An antibody meeting this site has a mixed chemical problem to solve. The surface, mostly loops and helices, sets acidic and basic side chains among exposed backbone groups and small nonpolar patches, and any polar group the antibody covers needs a partner to replace the water it loses. The target is a KANL3/Tex30 alpha/beta hydrolase-like domain-containing protein from Gammaproteobacteria, possibly a single domain of it. All structures and binding effects here are computed by a prediction model, not measured in a laboratory.

Target sequence: MAVGGKSMGGRMASLIADELQVDALVCLGYPFYAVGKPEKPRVAHLAELKTPALIIQGERDALGNRESVAGYTLSSAIELHWLRTANHDLKPLKVAGISHDQCLVESAQVIARFLRI

Starting antibody Fv: VH: EVQLQESGPSLVKPSQTLSLTCSVTGDSITTSSPSWIRKFPGNKLEYMGYISQSGKINYHPSLKSRISITRDTSKNQHYLQLSSVTTEDTATYYCANNLMEYWGEGTLVTVSA VL: DIVLTQSPATLSVTPGDSVSLSCRASQSVGRRFHWYQQKSHESPRLLIKYAHRLESGIPSRFSGSGSGTDFTLSINSVETEDFGMYFCQQWRNNQYTFGGGTKLEIK

In silico complex, binder last:
């Protein structure tokens, strides 16, 4: 059984995944911190996470951008997949040459591979 | 670059308490939850237990009545106590980080009269 | 209790051979499963995490396969530094157990 969700739903799932002993955790647009407060991340439980987890994150996500998240201590159970230029809604910048639909397809492909389906 | 190092006596008498310290150094070590593992003569590994950052305990069921794992986060140290030891507790004792990616060098503890 | 049974207990090979080491779980462990190497006088070294993920710094000749109850560690073209002990580990339901090990030795 896999659990997960978008944004806060993913965070709530991450808090119970180990206790429930689920097979996998999948989060999209994880809210690592409140907007403008990357120095106060809510990641303490993620450092100890043992459940296999995939976080699909936009590089420019206001709640967890690539540069800020690179500085956090996260459990190696977590695989981060970065969507180039994407924001919290997984929408890329137009200049990136990729569409929102392409980001969603990429996400689905990564999830399927992670879950082995 | 997390480093773990076990320390404590190498010889303990039967019926006494084995006490070991795991010292953790490196980057964000305050988020680590070191586990204790031992290796018996004959290459058999046994997980012993851990204490989480929130203080949650997970002990091997066969050791539950004799084991205590505690910590001092201000010193980045975790402590193993195993009471009422016998010669069957002779082993190399390791500490390791979350998911046992990094292991200490290990310390041989012999239980002998 | 989840028991991991490794086979064979000893595997004698010549450098350059390709080999497979087996670990069977008494119950499904999903992907909560690691492979370790331990050489003489060294601490265990993580090789493969979550059954398939090669640990950073481990040579690509190592690979892991399987899920559930049957797991395999493969070494493509064994090198002299690969001789030593190999252990599997699982932690389904917070029950951490190790296999009994496979000794890889020079023929």
């Amino acid at each position: 059984m896999a659990v997960g969700g978008k944004s806060m739903g993913g965070r709530m799932a991450s808090l119970i995944a180990d206790e429930l002993q689920v097979d996998a955790l999948v989060c999209l647009g994880y809210p690592f911190y409140a907007v403008g407060k990357p120095e106060k991340p809510r990641v303490a439980h993620l450092a100890e996470l043992k459940t296999p987890a995939l976080i699909i994150q936009g590089e420019r996500d206001a709640l967890g951008n690539r540069e800020s998240v690179a500085g956090y201590t996260l459990s190696s159970a977590i695989e981060l997949h970065w969507l180039r230029t994407a924001n919290h809604d997984l929408k890329p910048l137009k200049v990136a040459g990729i569409s929102h639909d392409q980001c969603l397809v990429e996400s689905a492909q990564v999830i399927a591979r992670f879950l082995r389906i | 670059e997390v480093q773990l190092q076990e320390s404590g006596p190498s010889l303990v008498k039967p019926s006494q308490t084995l006490s070991l310290t795991c010292s953790v150094t490196g980057d964000s070590i305050t988020t680590s939850s070191p586990s204790w593992i031992r290796k018996f003569p004959g290459n058999k590994l046994e997980y012993m237990g851990y204490i989480s950052q929130s203080g949650k305990i997970n002990y091997h069921p066969s050791l539950k009545s004799r084991i205590s794992i505690t910590r001092d986060t201000s010193k980045n140290q975790h402590y193993l106590q195993l009471s009422s030891v016998t010669t069957e507790d002779t082993a190399t004792y390791y500490c390791a980080n979350n998911l046992m990616e990094y292991w200490g060098e290990g310390t041989l503890v012999t239980v002998s009269a | 209790d989840i028991v991991l049974t490794q086979s064979p207990a000893t595997l004698s090979v010549t450098p350059g051979d390709s080999v497979s080491l087996s670990c069977r779980a008494s119950q499904s462990v999903g992907r909560r499963f690691h492979w370790y190497q331990q050489k003489s006088h060294e601490s265990p070294r993580l090789l493969i995490k979550y059954a398939h993920r090669l640990e950073s710094g481990i040579p690509s000749r190592f690979s892991g396969s399987g899920s559930g109850t049957d797991f395999t560690l493969s070494i493509n073209s064994v090198e002299t530094e690969d001789f030593g002990m190999y252990f599997c580990q699982q932690w389904r339901n917070n029950q951490y157990t190790f296999g009994g090990g496979t000794k890889l030795e020079i023929k």

Numbering is sequential along each chain, and residues without a heavy-chain or light-chain label belong to the target. Each round is compared with the template, the best design so far.

The first round combines heavy-chain Asn98Leu with light-chain Arg53Ala, and the modelled interaction gets weaker. In CDR-H3, the asparagine hydrogen-bonds to Lys50 and the Ala47 backbone, whereas leucine only rests against Glu48 and Lys50. In CDR-L2, alanine gives up the arginine's salt bridge to Glu79 and its bond to the Ser76 backbone. Either loss could be responsible.

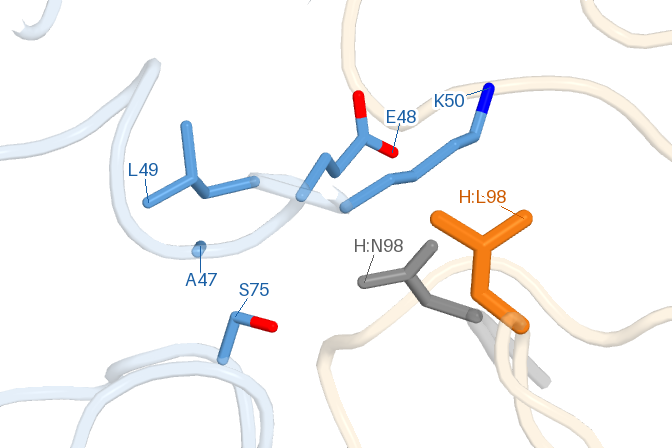
Heavy-chain Asn98Leu near Ala47, Glu48 and Lys50, with the old side chain gray, the new one orange and target residues blue. In every panel, a dashed line is a polar contact in that particular model; only those that persist from model to model count as bonds in the text.

Heavy-chain Ser33Trp with light-chain Asn93Asp comes out behind in the prediction. The CDR-H1 serine's hydrogen bond to Glu48 gives way to contact with a bulky ring, while the CDR-L3 aspartate keeps the backbone bond to Gln21. Tryptophan may be too large here, or the added negative charge may be unwelcome.

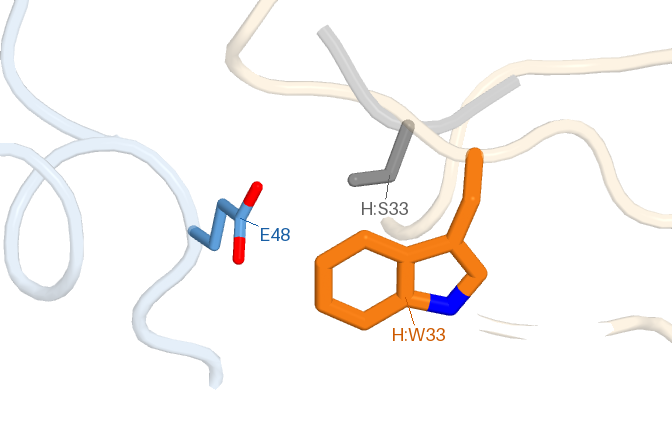
Heavy-chain Ser33Trp beside Glu48.

Heavy-chain Ser52Thr leaves predicted binding about the same. Both residues only graze Glu48 from CDR-H2, so the extra methyl group seems to have little to act on.

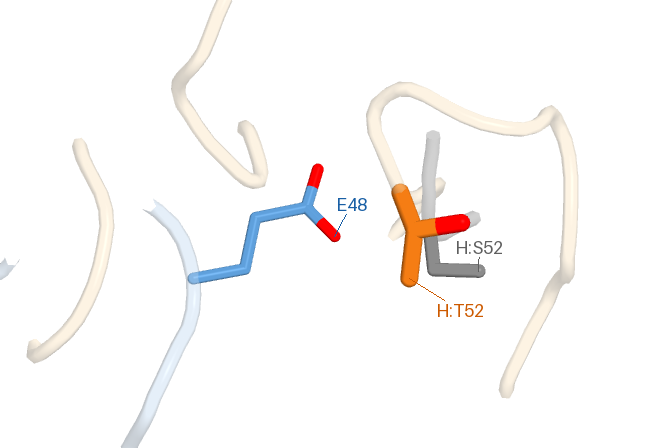
Heavy-chain Ser52Thr near Glu48.

With heavy-chain Asn98Phe and light-chain Arg32Tyr, the modelled interaction gets stronger. Phenylalanine drops the asparagine's hydrogen bonds and lies against Glu48 and Lys50, whose carbon stems can offer nonpolar surface. The CDR-L1 tyrosine preserves a bond to the Val22 backbone and trades one to Thr51 for packing against Thr51 and Pro52. Lys50 finds new partners in heavy-chain Tyr50 and light-chain Asn94, and light-chain Arg92 reaches the Gln21 backbone. The two replacements share the credit, and both enter the template.

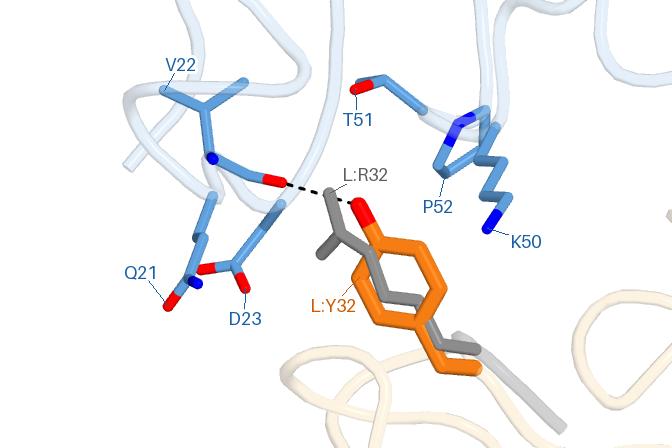
Light-chain Arg32Tyr among Val22, Thr51 and Pro52.

Light-chain Arg31His and Tyr32Thr together are predicted to impair binding. Histidine loses the arginine's bond to the Phe114 backbone and only brushes Asp23. Threonine holds none of the tyrosine's contacts with Val22, Thr51 and Pro52. Both side chains are probably too short.

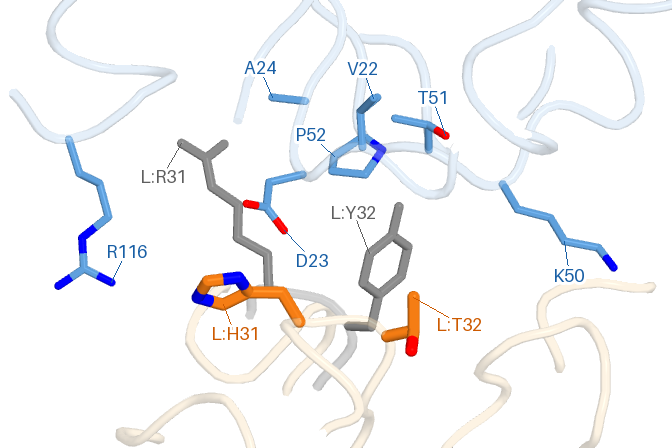
Light-chain Arg31His and Tyr32Thr near Val22, Asp23, Thr51 and Pro52.

At the same positions, light-chain Arg31Lys with Tyr32Ile falls behind the template in the prediction. Lysine leaves Phe114 to touch Asp23 and bond to the Ile117 backbone. Isoleucine contacts Lys50 but has no hydroxyl to offer Val22, and the salt bridge from light-chain Arg53 to Glu79 also disappears. Keeping charge at one position and nonpolar bulk at the other is apparently not enough.

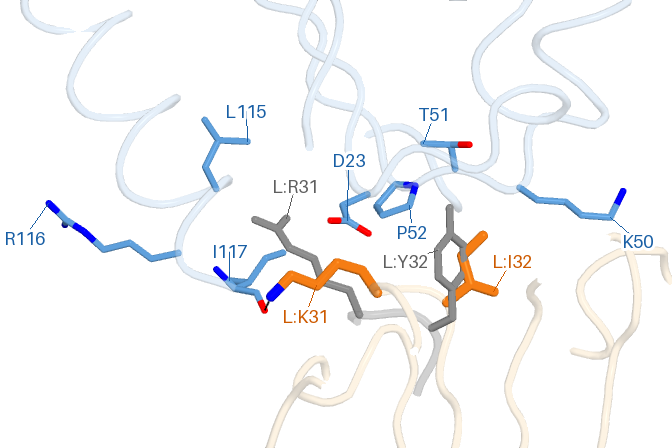
Light-chain Tyr32Ile and Arg31Lys with Asp23, Lys50, Pro52 and Ile117.

Next come heavy-chain Ser33Ala and light-chain Trp91Asn, which are predicted to improve binding. In this template, the serine hardly reaches Glu48 and the CDR-L3 tryptophan hardly reaches Lys50. Alanine now bonds to Glu48 through its backbone, and asparagine both packs against Lys50 and makes a backbone hydrogen bond with it. Lys50 loses other hydrogen bonds but gains contact with light-chain Tyr32. Smaller residues may let the loops settle closer, and both are carried forward.

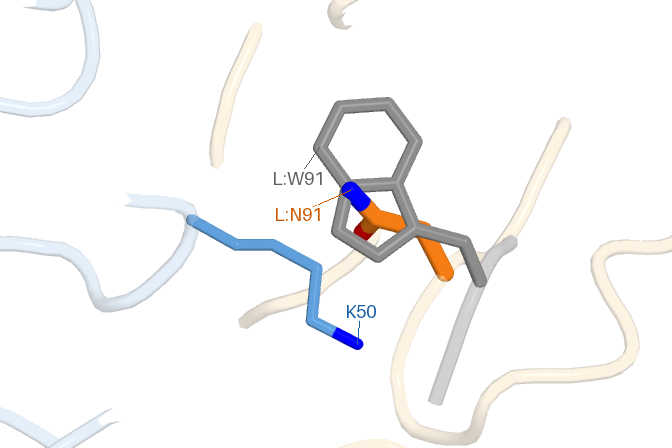
Light-chain Trp91Asn beside Lys50.

Heavy-chain Gln53Asn makes no clear difference to the modelled interaction. The shorter CDR-H2 amide retains the packing and backbone bond with Glu48 and adds another hydrogen bond to it. An exposed bond like this may be worth little more than the bonds to water it displaces.

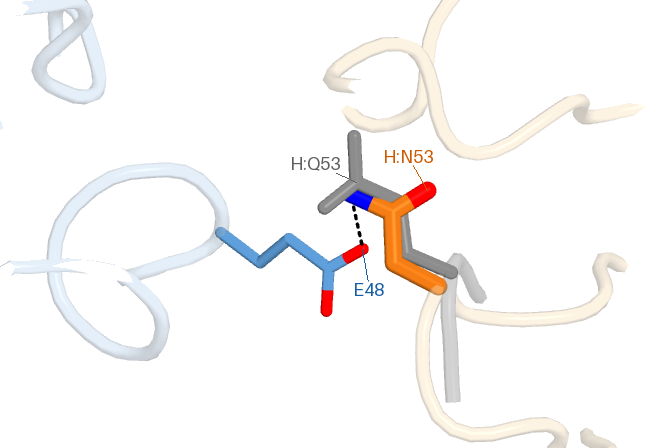
Heavy-chain Gln53Asn beside Glu48.

Pairing light-chain Tyr50Arg with Arg92Ala makes the modelled interaction much weaker. The CDR-L2 tyrosine bonds to the Lys50 backbone and covers Pro52 and Ala77; arginine keeps only Pro52 and forms a salt bridge with Asp23. In CDR-L3, alanine abandons the original salt bridge to Asp23, along with bonds to the Gln21 and Val22 backbone. The antibody shifts on the target, losing its bond to Phe114. Supplying the same charge from elsewhere does not appear to restore the network.

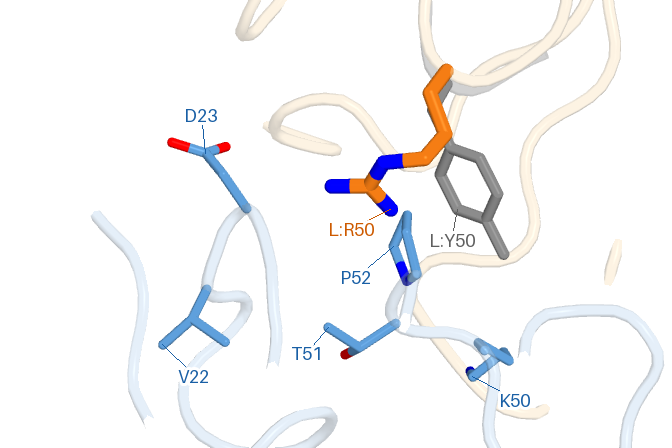
Light-chain Tyr50Arg near Asp23, Lys50 and Pro52, with the old antibody laid onto the new pose.

Light-chain Tyr32Arg with Asn93Gly is predicted to impair binding. The restored arginine bonds to Thr51 and the Val22 backbone, but lacks the ring's packing against Lys50, Thr51 and Pro52. Glycine gains a backbone bond to Gln21, which the asparagine only skimmed, while light-chain Asn91 lets go of Lys50. Lost packing is a plausible cause, as is a more flexible loop.

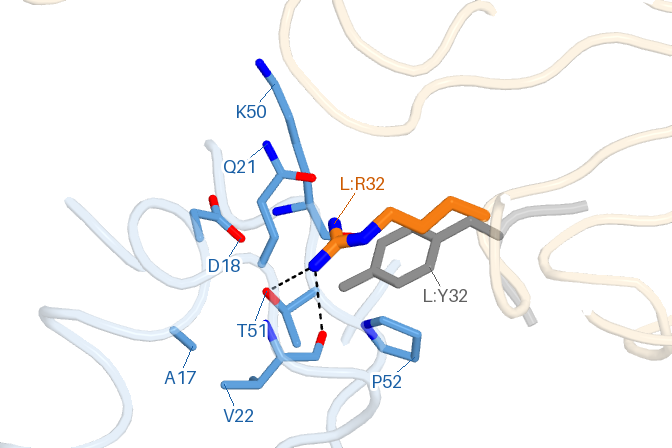
Light-chain Tyr32Arg near Val22, Lys50, Thr51 and Pro52.

Heavy-chain Phe98Arg comes out level in the prediction. In place of ring packing on Glu48 and Lys50, arginine makes a salt bridge to Asp18 and a bond to the Glu48 backbone. It also brings positive charge close to Lys50, so gains and costs may cancel.

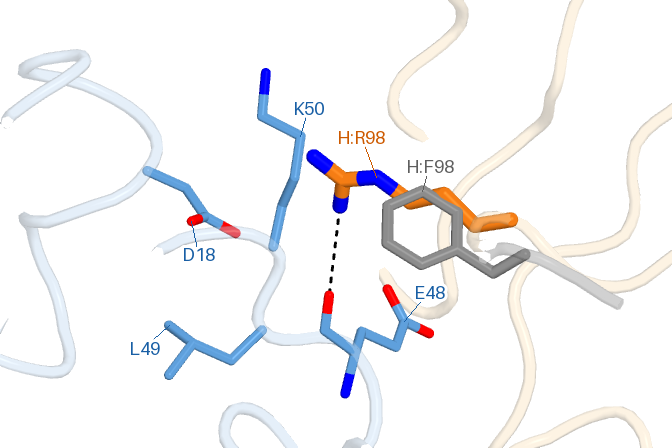
Heavy-chain Phe98Arg among Asp18, Glu48 and Lys50.

Heavy-chain Glu101Leu and light-chain Arg92Asn put the design far behind in the prediction. Leucine touches Ser76 from CDR-H3 but cannot hydrogen-bond to it as glutamate does. Asparagine keeps no steady hold on Gln21, Val22 or Asp23, and neighbouring light-chain bonds to Phe114 and Ser76 are lost too. Both rounds that remove light-chain Arg92 fare very poorly, which suggests an anchoring role, although neither tests it alone.

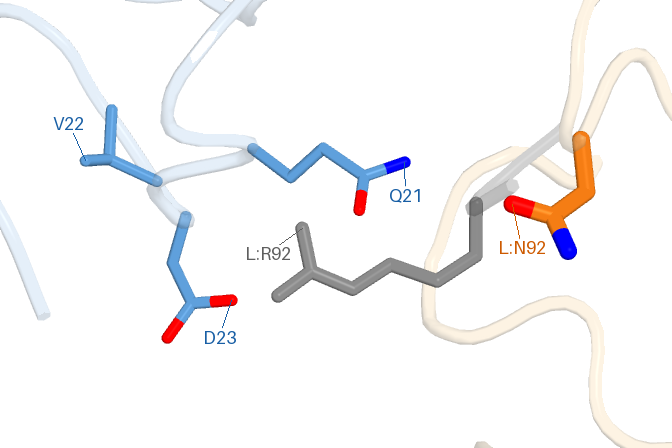
Light-chain Arg92Asn near Gln21, Val22 and Asp23.

With heavy-chain Phe98Tyr, predicted binding is essentially unchanged. Either ring lies against Glu48 and Lys50, and the added hydroxyl finds no target partner.

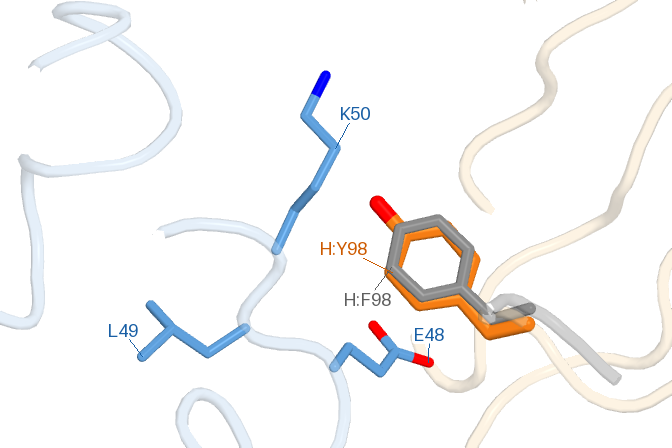
Heavy-chain Phe98Tyr beside Glu48 and Lys50.

When heavy-chain Phe98Tyr is joined by light-chain Asn91Ser, the modelled interaction gets weaker. The ring packs as before, but serine loses the asparagine's packing and backbone bond with Lys50, and light-chain Tyr32 parts from that lysine as well. Since the tyrosine is neutral alone, serine is the likely cause. Light-chain position 91 seems to need a particular fit rather than simply a small residue.

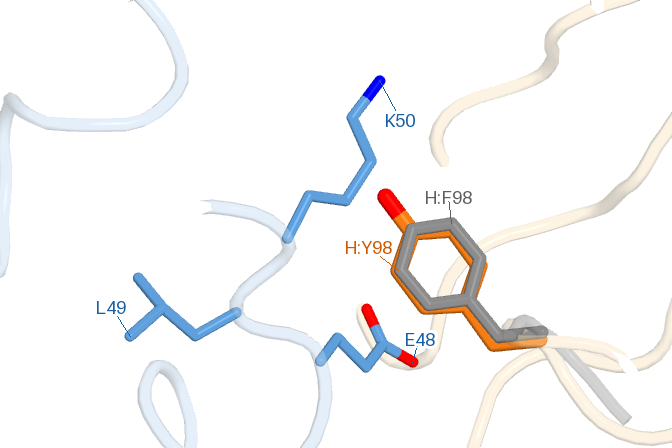
Heavy-chain Phe98Tyr, from the paired replacement, with Glu48, Leu49 and Lys50.

Light-chain Lys49Gln, a framework replacement, comes out ahead in the prediction and joins the template. Lysine and glutamine both hydrogen-bond to Ser76, so that contact does not explain the gain. Nearby, heavy-chain Leu99 now meets Ser76, light-chain Tyr32 bonds to Thr51, and light-chain Tyr96 packs against Lys50. A neutral amide may be easier to bury than a charge, allowing its neighbours to close in.

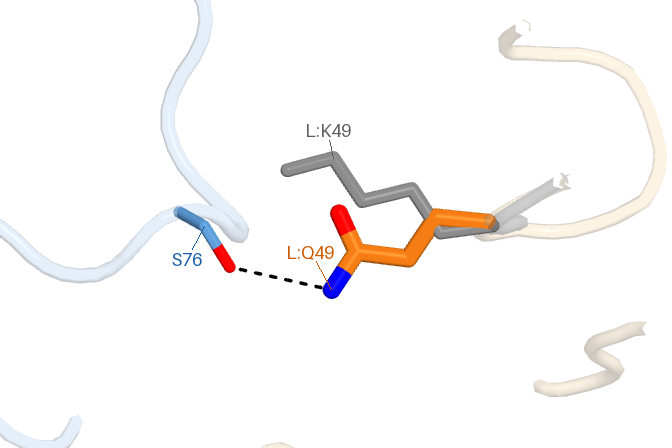
Light-chain Lys49Gln beside Ser76.

The best design carries heavy-chain Ser33Ala and Asn98Phe with light-chain Arg32Tyr, Lys49Gln and Trp91Asn. It is predicted to bind far better than the starting antibody, with a confidently modelled interface.

Final sequence: VH: EVQLQESGPSLVKPSQTLSLTCSVTGDSITTSAPSWIRKFPGNKLEYMGYISQSGKINYHPSLKSRISITRDTSKNQHYLQLSSVTTEDTATYYCANFLMEYWGEGTLVTVSA VL: DIVLTQSPATLSVTPGDSVSLSCRASQSVGRYFHWYQQKSHESPRLLIQYAHRLESGIPSRFSGSGSGTDFTLSINSVETEDFGMYFCQQNRNNQYTFGGGTKLEIK

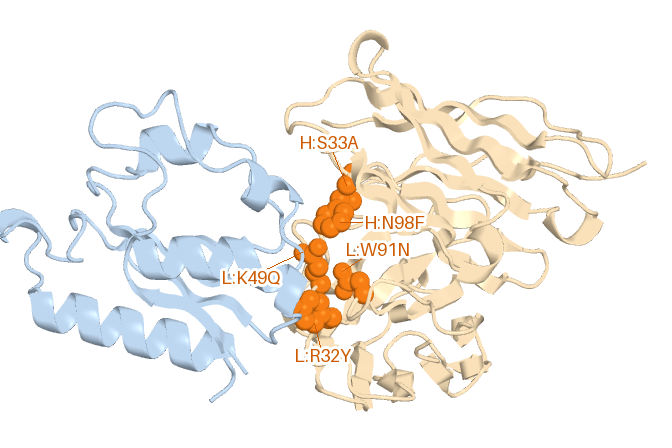
The final complex, with the target pale blue, the antibody pale orange and side chains that differ from the start as orange spheres.

For this target, the predictions favor close packing around the stretch from Glu48 to Pro52, with polar bonds on either side. That means tyrosines at light-chain 32 and 50, asparagine at light-chain 91 against Lys50, and a small residue at heavy-chain 33 beside Glu48. Heavy-chain 98 accepts phenylalanine, tyrosine or arginine about equally. The favored designs keep light-chain arginines at 92 for Gln21 through Asp23, at 53 for Glu79, and at 31 for the Phe114 backbone. Around Ser76, they use glutamate at heavy-chain 101 and neutral glutamine at light-chain 49.

Although much of the evidence comes from paired replacements, the predictions argue against shortening those arginines, removing the ring at light-chain 32, or putting tryptophan at heavy-chain 33 or serine at light-chain 91. They also give little reason to add a hydrogen bond or salt bridge at the cost of packing already in place.